Designing a minibinder for a cytochrome c domain

A phenylalanine stands out as the aromatic residue of this site, just after a small, glycine-rich loop and with short helices nearby. It belongs to the target, a cytochrome c domain-containing protein from Alphaproteobacteria.

Target sequence: MMDKLRSFVVLAAVALGAGAVEAQEFPEGEKIYQKVCRNCHGPKARGVGSFPKLVGFSAEYLADRLKQYRAGETVGPNSALMKPVSVKLSDEEIQDLAGYVANTFP

Starting binder, 93 residues long: HLTPDEKEFEKLKEKVLKMSDKEAEKFIDEKLGLQKPKMDEKVFKEMVKIQKPYLIKLIKKIKDLDKQGNDVAESYSLLSENEKNAIFFYLPQ

The two are predicted to dock like this:
């Protein structure tokens, strides 16, 4: 993600009538990633040890995989670990998390 | 001349070359244990179950690369990105 100051300055310049214009931020997704996902997928989502990278995937792909893990489906080598991580996520949280990852780690 | 990342790898290499297999396993247990307060206990136990064998193999690979005559920079270049990330994330010096 670009420097927050530069993004904020651009948003502030339009603040006078553009409160609905957001810089495609995903605040709940960022919170979830930093608290939960980072410890296995890494601070830059490039993978750590046995755990895969998340860079280069679309938000739709990531959201679909999270829904599959939440449902208890075995869709890859780490599915058993991803279920307890994903089981409490709402659809909204999944969409925000997937958006965050896809946008921040393209 | 070594990069900062190669210097950190060098510190780990020097430490693990002095370790028996039992000492390396204990070292890995201690380092993975540092993640426990950062995550749910159930998730932590599953993470350890998956990552501990990987880290054991990684330490063995580091030792084997040294035995093959590779210097620090050569050994570092032969590690995968995931292996390097594991060193810096789980085994910082």
């Amino acid at each position: 993600m670009m420097d927050k100051l530069r993004s904020f300055v651009v948003l502030a310049a339009v603040a006078l009538g553009a409160g609905a214009v957001e810089a495609q931020e995903f605040p709940e997704g960022e919170k979830i990633y930093q608290k939960v996902c980072r410890n296995c997928h890494g601070p830059k989502a490039r993978g750590v040890g046995s755990f895969p990278k998340l860079v280069g995937f679309s938000a739709e792909y990531l959201a679909d995989r999270l829904k599959q893990y939440r449902a208890g489906e075995t869709v890859g080598p780490n599915s058993a670990l991803m279920k307890p991580v994903s089981v409490k996520l709402s659809d909204e949280e999944i969409q925000d998390l997937a958006g965050y990852v896809a946008n921040t780690f393209p | 001349h070594l990069t900062p990342d190669e210097k950190e790898f060098e510190k780990l290499k020097e430490k693990v070359l002095k370790m028996s297999d039992k000492e390396a396993e204990k070292f890995i247990d201690e380092k993975l244990g540092l993640q426990k307060p950062k995550m749910d206990e159930k998730v932590f136990k599953e993470m350890v179950k998956i990552q501990k064998p990987y880290l054991i193999k990684l330490i063995k690979k580091i030792k084997d690369l040294d035995k093959q005559g590779n210097d620090v920079a050569e050994s570092y270049s032969l590690l995968s990105e995931n292996e390097k990330n594991a060193i810096f994330f789980y085994l910082p010096q």

All structures and outcomes here are computed, with the effect of each change inferred from a modelled complex rather than measured. The binder presents mainly helices 3 and 5 to the target. Each mutant is made from and compared with the reference, the best design so far.

What happens when the starting binder receives Y54K + F89N? Predicted affinity decreases sharply, and no reliable complex emerges. Y54, on helix 3, lay against target G49 and S50, while F89, on helix 5, covered target N39, P43 and V48. Both rings give way to polar side chains, so either loss could be responsible.

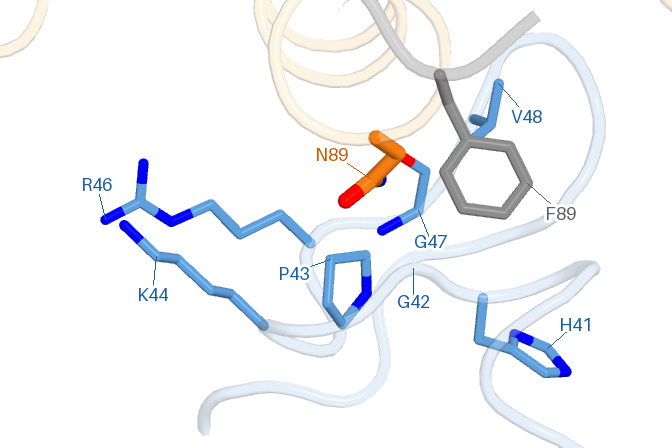
F89N is shown near target P43, G47 and V48, with the old side chain gray, the new one orange and target residues blue. Only one of the repeated predictions is pictured each time, with dashes for its possible hydrogen bonds; only those that persist from model to model count as bonds in the text.

How does Y54E fare? It is a much poorer predicted binder, again without a trustworthy pose. This single swap suggests that target G49 and S50, which expose much of their backbone, suit a flat ring better than a flexible, charged side chain.

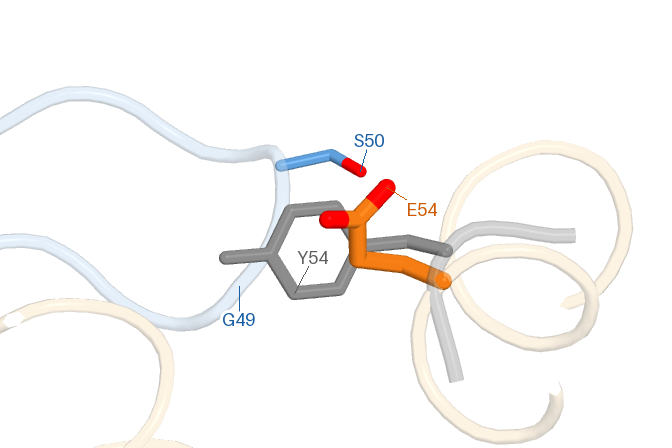
Y54E is shown beside target G49 and S50.

What does M47F do on helix 3? Predicted affinity increases, and the mutant becomes the reference. Methionine touched target F51, and phenylalanine reaches target C40 as well, probably filling this nonpolar patch more fully. Elsewhere, binder D40 gains a salt bridge to target K88, and binder E46 meets target A80.

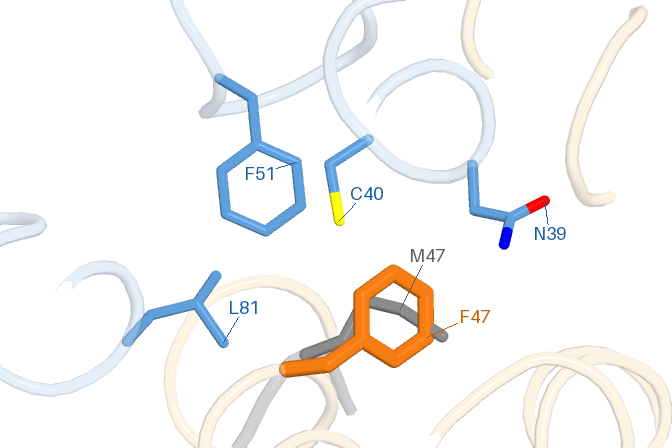
M47F is shown with target N39, C40, F51 and L81.

What follows from F47L + N82A? The mutant is far less likely to bind, by the model. Leucine keeps target F51 but loses C40. On helix 5, alanine retains the backbone-to-backbone hydrogen bond with target G49, but cannot make the asparagine side chain's bonds to the backbone of target G49 and F51. Contacts with target A80 and P84 also lapse. The pair alone cannot apportion the damage.

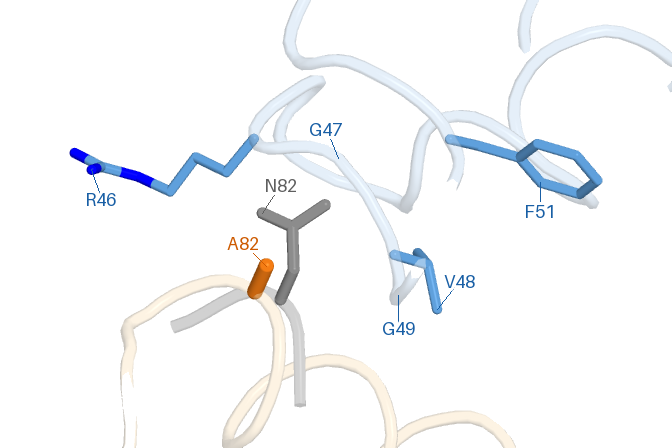
N82A is shown with target G47, V48, G49 and F51.

Does F89Y change the picture? Predicted affinity stays about level, and F89 remains. Tyrosine rests on target P43 and V48 as phenylalanine did, and also touches target N39. The ring appears to do the work, with the hydroxyl merely tolerated.

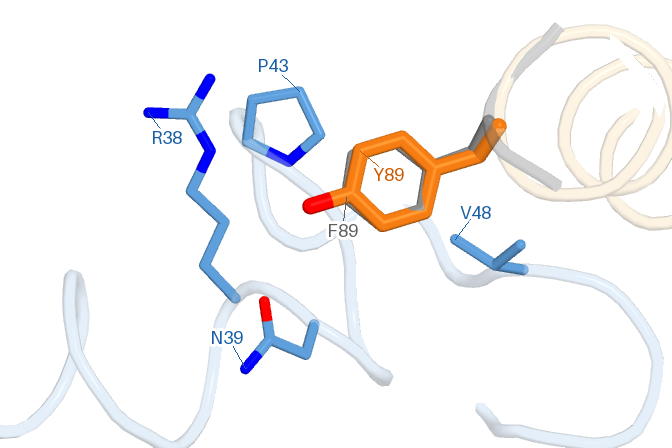
F89Y is shown with target R38, N39, P43 and V48.

What about F47L by itself? It is a poorer predicted binder. Leucine meets target F51 but falls short of C40, and the neighbouring contacts gained with M47F disappear, so the ring's reach probably matters. The decrease is smaller than for F47L + N82A, implying that the asparagine at binder position 82 contributes too.

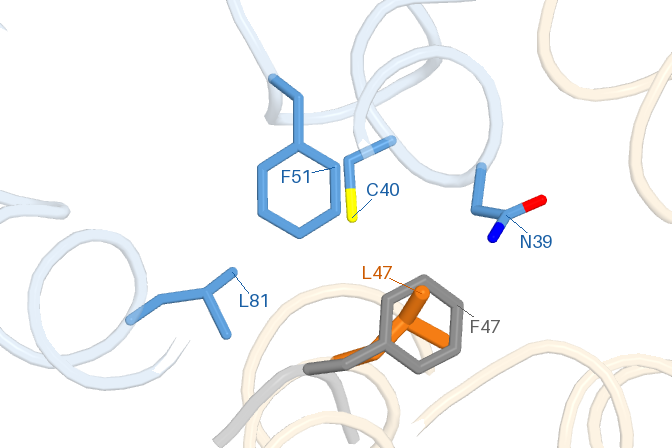
F47L is shown with target N39, C40, F51 and L81.

How does D5E + Q51E compare? Predicted affinity increases greatly, and both swaps enter the reference. Binder position 5, on helix 1, has no lasting target contact with either residue. On helix 3, E51 keeps glutamine's hydrogen bonds to the side chain and backbone of target S50, but drops the one to the backbone of target V48. Binder I50 now touches target N78, and binder Y90 reaches target F51. A carboxylate may accept hydrogen bonds from the serine more strongly, though neither swap is tested alone.

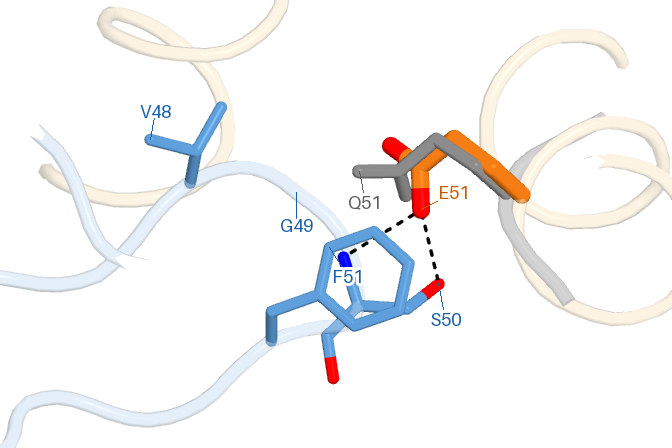
Q51E is shown with target V48, G49, S50 and F51.

What comes of N85W + Y90M on helix 5? The mutant is a far poorer predicted binder, with no dependable placement. N85 hydrogen-bonded to the backbone of target G47, and Y90 to that of target N39, while both leaned on target V48. Tryptophan may crowd the loop and methionine lacks the hydroxyl, but their effects cannot be separated.

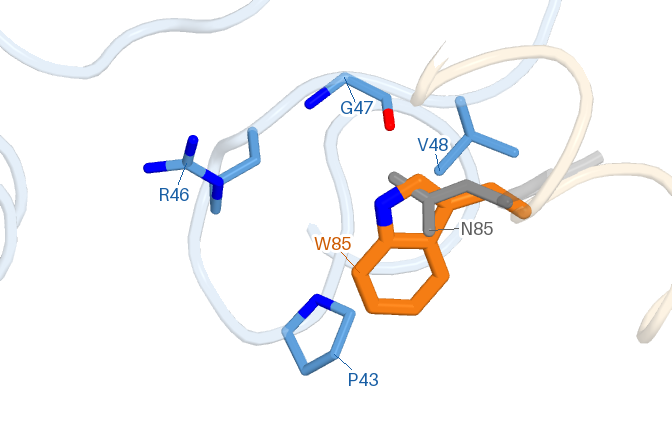
N85W, overlaid on the earlier design's pose, is shown with target P43, R46, G47 and V48.

What is the effect of E81Y on helix 5? The mutant is about as likely to bind, by the model, and E81 stays. Tyrosine replaces the salt bridge to target R46 with a hydrogen bond and still lies against the arginine. A negative charge seems dispensable here.

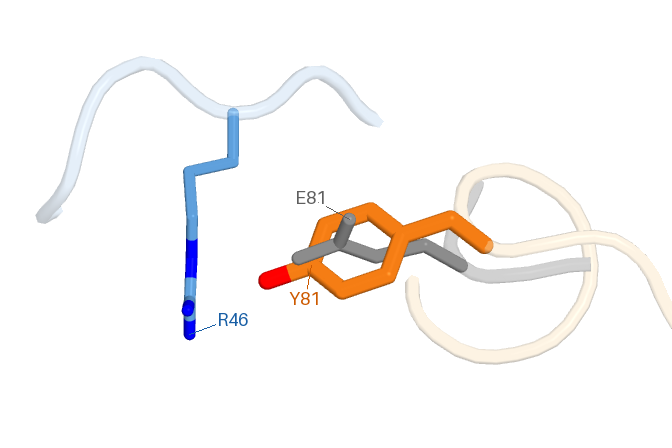
E81Y is shown beside target R46.

Where does E46K + A86R lead? Predicted affinity decreases steeply, and the model cannot settle on a complex. E46, on helix 3, rested against target A80 and L81, while A86, on helix 5, only grazed target V48 and G49. Arginine may be too large for that gap, or added positive charge may be unwelcome near the target's lysines and arginines.

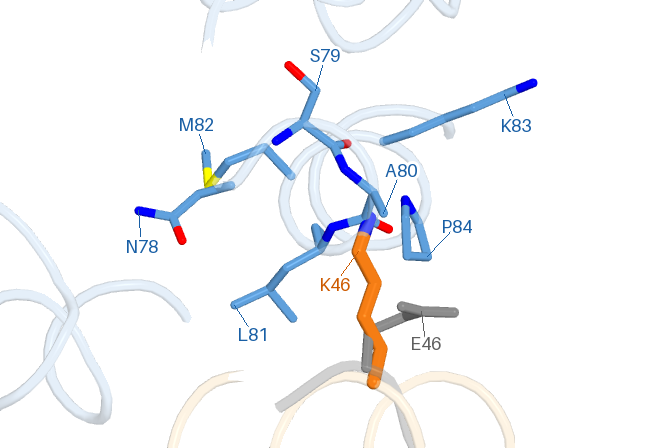
E46K, overlaid on the earlier design's pose, is shown with target A80, L81, K83 and P84.

How does the model judge F47Y + F89L? It finds the mutant much less likely to bind. Y47 still contacts target C40 and F51, whereas L89 keeps target V48 but loses G42 and P43. Contacts with target N78, A80 and P84 fade too. Reduced coverage of the loop could explain this, as could a hydroxyl placed in a nonpolar patch.

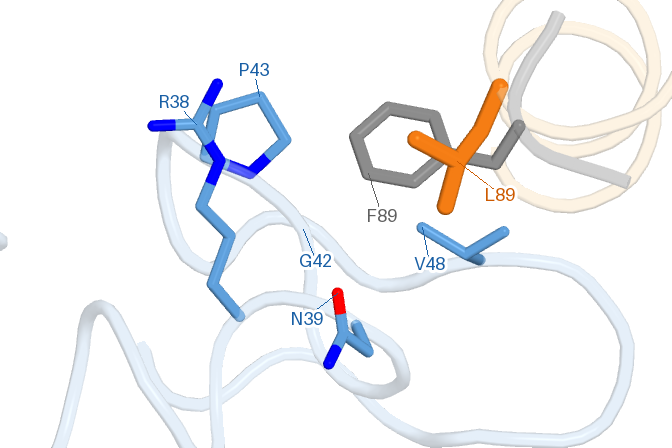
F89L is shown with target G42, P43 and V48.

What results from Q35Y + E46L? This is a better predicted binder, and both swaps are carried forward. On helix 2, Q35 had no persistent target contact, but tyrosine reaches target N39, as does binder M39 now. L46 gives up target A80 while keeping L81, plausibly a better partner for leucine than for glutamate. Binder I50 loses target N78, and E81 nestles less against target R46. Either swap may supply the gain.

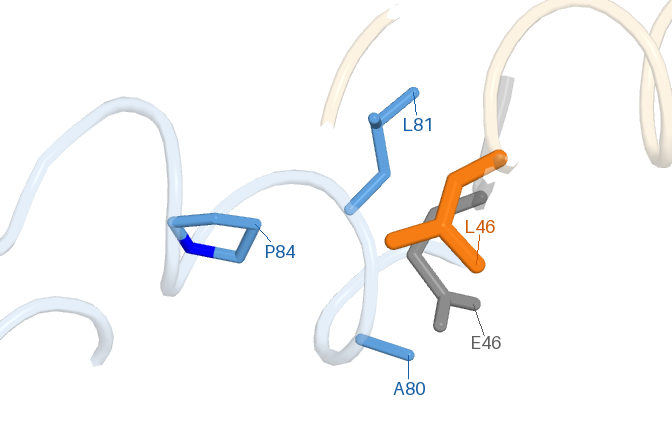
E46L is shown with target A80, L81 and P84.

What does I50P do on helix 3? Predicted affinity decreases heavily, leaving no credible pose. Isoleucine spanned target F51 and L81, and its backbone hydrogen-bonded to target S50. Proline offers less nonpolar reach and probably bends the helix that carries several other interface residues.

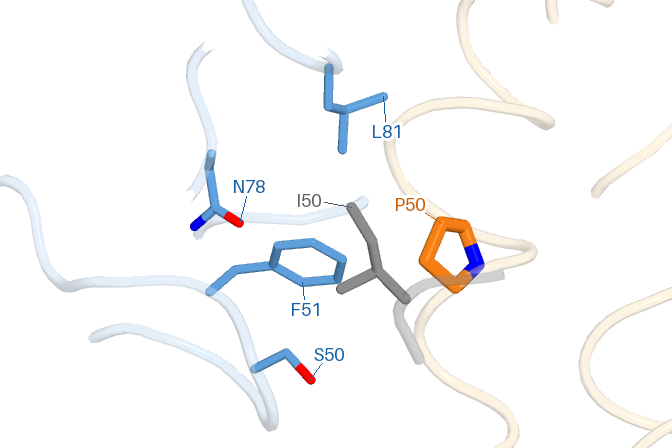
I50P, overlaid on the earlier design's pose, is shown with target S50, F51, N78 and L81.

How does E51I turn out? By the model, it is less likely to bind. Isoleucine still touches target G49 and F51, but cannot hydrogen-bond to target S50. Glutamine and glutamate both do, suggesting that this position needs a polar tip.

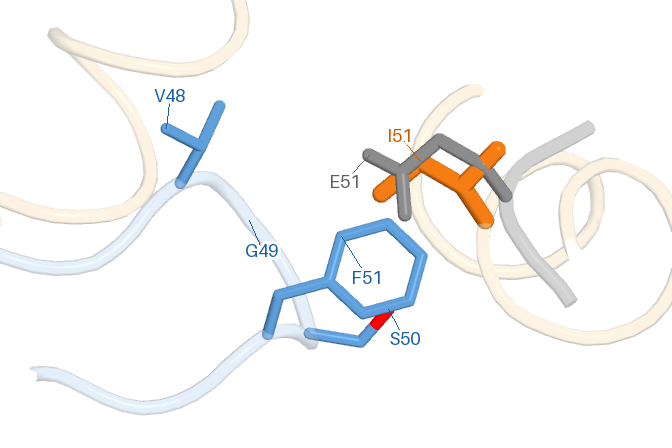
E51I is shown with target V48, G49, S50 and F51.

And Y54F? Predicted affinity is essentially unchanged, so Y54 is kept. Phenylalanine stays over target G49 while losing S50. Set beside Y54E, this suggests that the ring matters more than its hydroxyl.

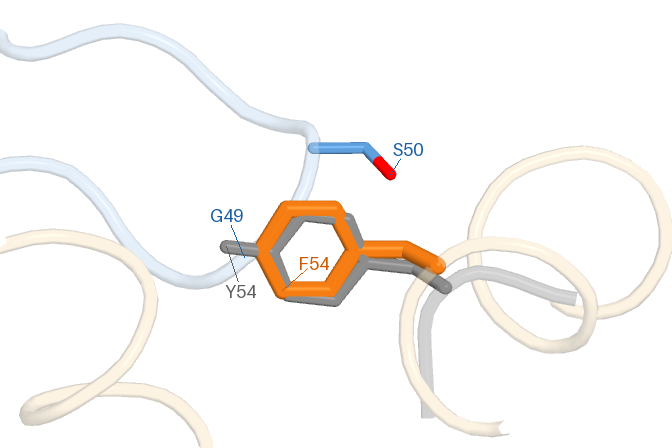
Y54F is shown beside target G49 and S50.

What happens with E81D + A86V? The mutant is a comparable predicted binder, and the reference stands. The shorter aspartate loses the salt bridge to target R46, while valine and binder N82 both gain contact with target V48. The effects could cancel, although E81Y also suggests that the bridge adds little.

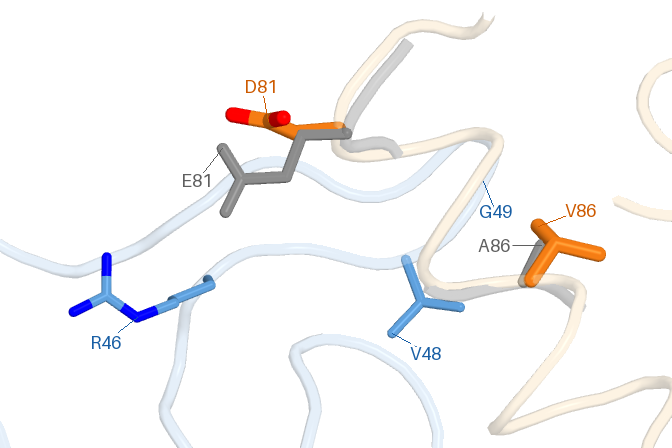
E81D + A86V is shown with target R46, V48 and G49.

How does Y54I + A86S perform? Predicted affinity decreases by a wide margin. Isoleucine touches only target G49, while serine adds a hydrogen bond to that glycine's backbone. Binder I50 loses its bond to target S50, and binder Y90 leaves target F51. Since phenylalanine also loses S50 without harm, the missing ring is a likelier cause than that contact, but the serine may share the blame.

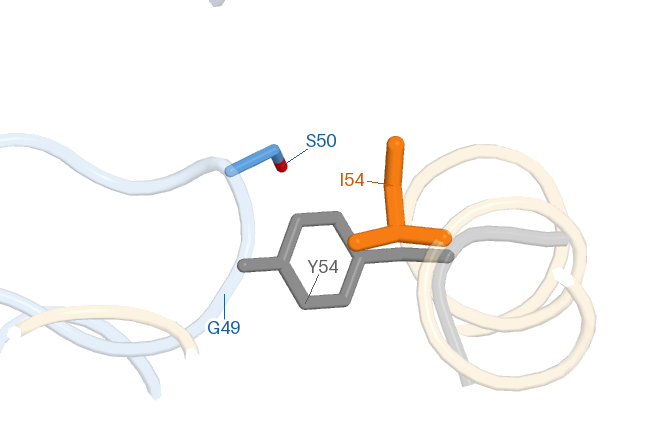
Y54I is shown beside target G49 and S50.

What does F47R + E81I bring? It is a much poorer predicted binder. Arginine abandons target C40 and F51 to hydrogen-bond with the backbone of target N39, and isoleucine only brushes target R46. Binder Y35 and M39 lose target N39, and binder V43 loses target V85. Position 81 tolerates other swaps, so the charge at 47 is the stronger suspect, though it is not isolated.

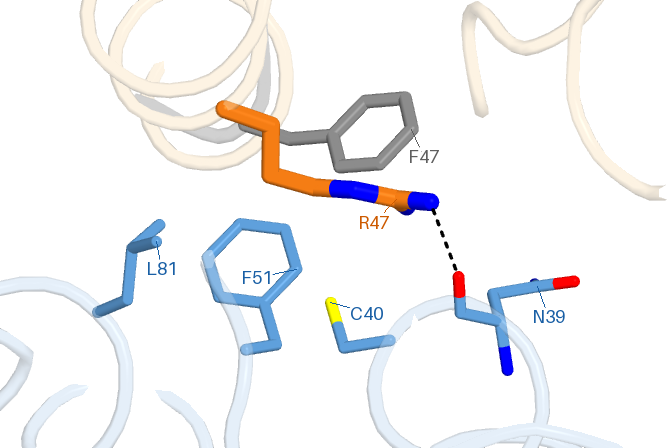
F47R is shown with target N39, C40, F51 and L81.

The best design overall carries D5E + Q35Y + E46L + M47F + Q51E. It is a far better predicted binder than the start, with a confidently modelled interface.

Final sequence: HLTPEEKEFEKLKEKVLKMSDKEAEKFIDEKLGLYKPKMDEKVFKLFVKIEKPYLIKLIKKIKDLDKQGNDVAESYSLLSENEKNAIFFYLPQ

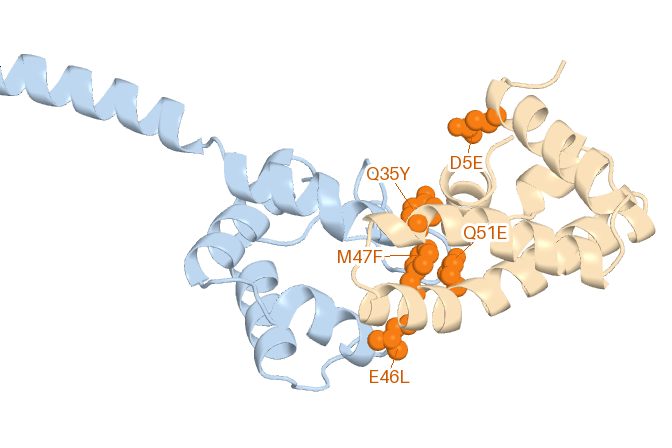
The final complex is shown with the target pale blue, the binder pale orange and the side chains that differ from the start as orange spheres.

For this target, the predictions favor a nonpolar face on binder helix 3. Phenylalanine at 47 covers target C40 and F51, I50 spans target F51 and L81, and L46 and V43 continue along target L81, P84 and V85. Binder Y35, which arrived together with L46, adds contact with target N39.

Along the target's glycine-rich loop, they favor hydrogen-bonding side chains flanked by rings: glutamate at binder position 51, asparagine at 82, and tyrosine or phenylalanine at 54 and 89. Binder N85 and Y90 are worth retaining, though they were only changed together. Position 81 is permissive, and 86 accepts alanine or valine in the combinations tried. The predictions discourage proline at 50, leucine at 47, isoleucine at 51 and glutamate at 54. Every mutant adding lysine or arginine also fares much worse, although each carries a second swap.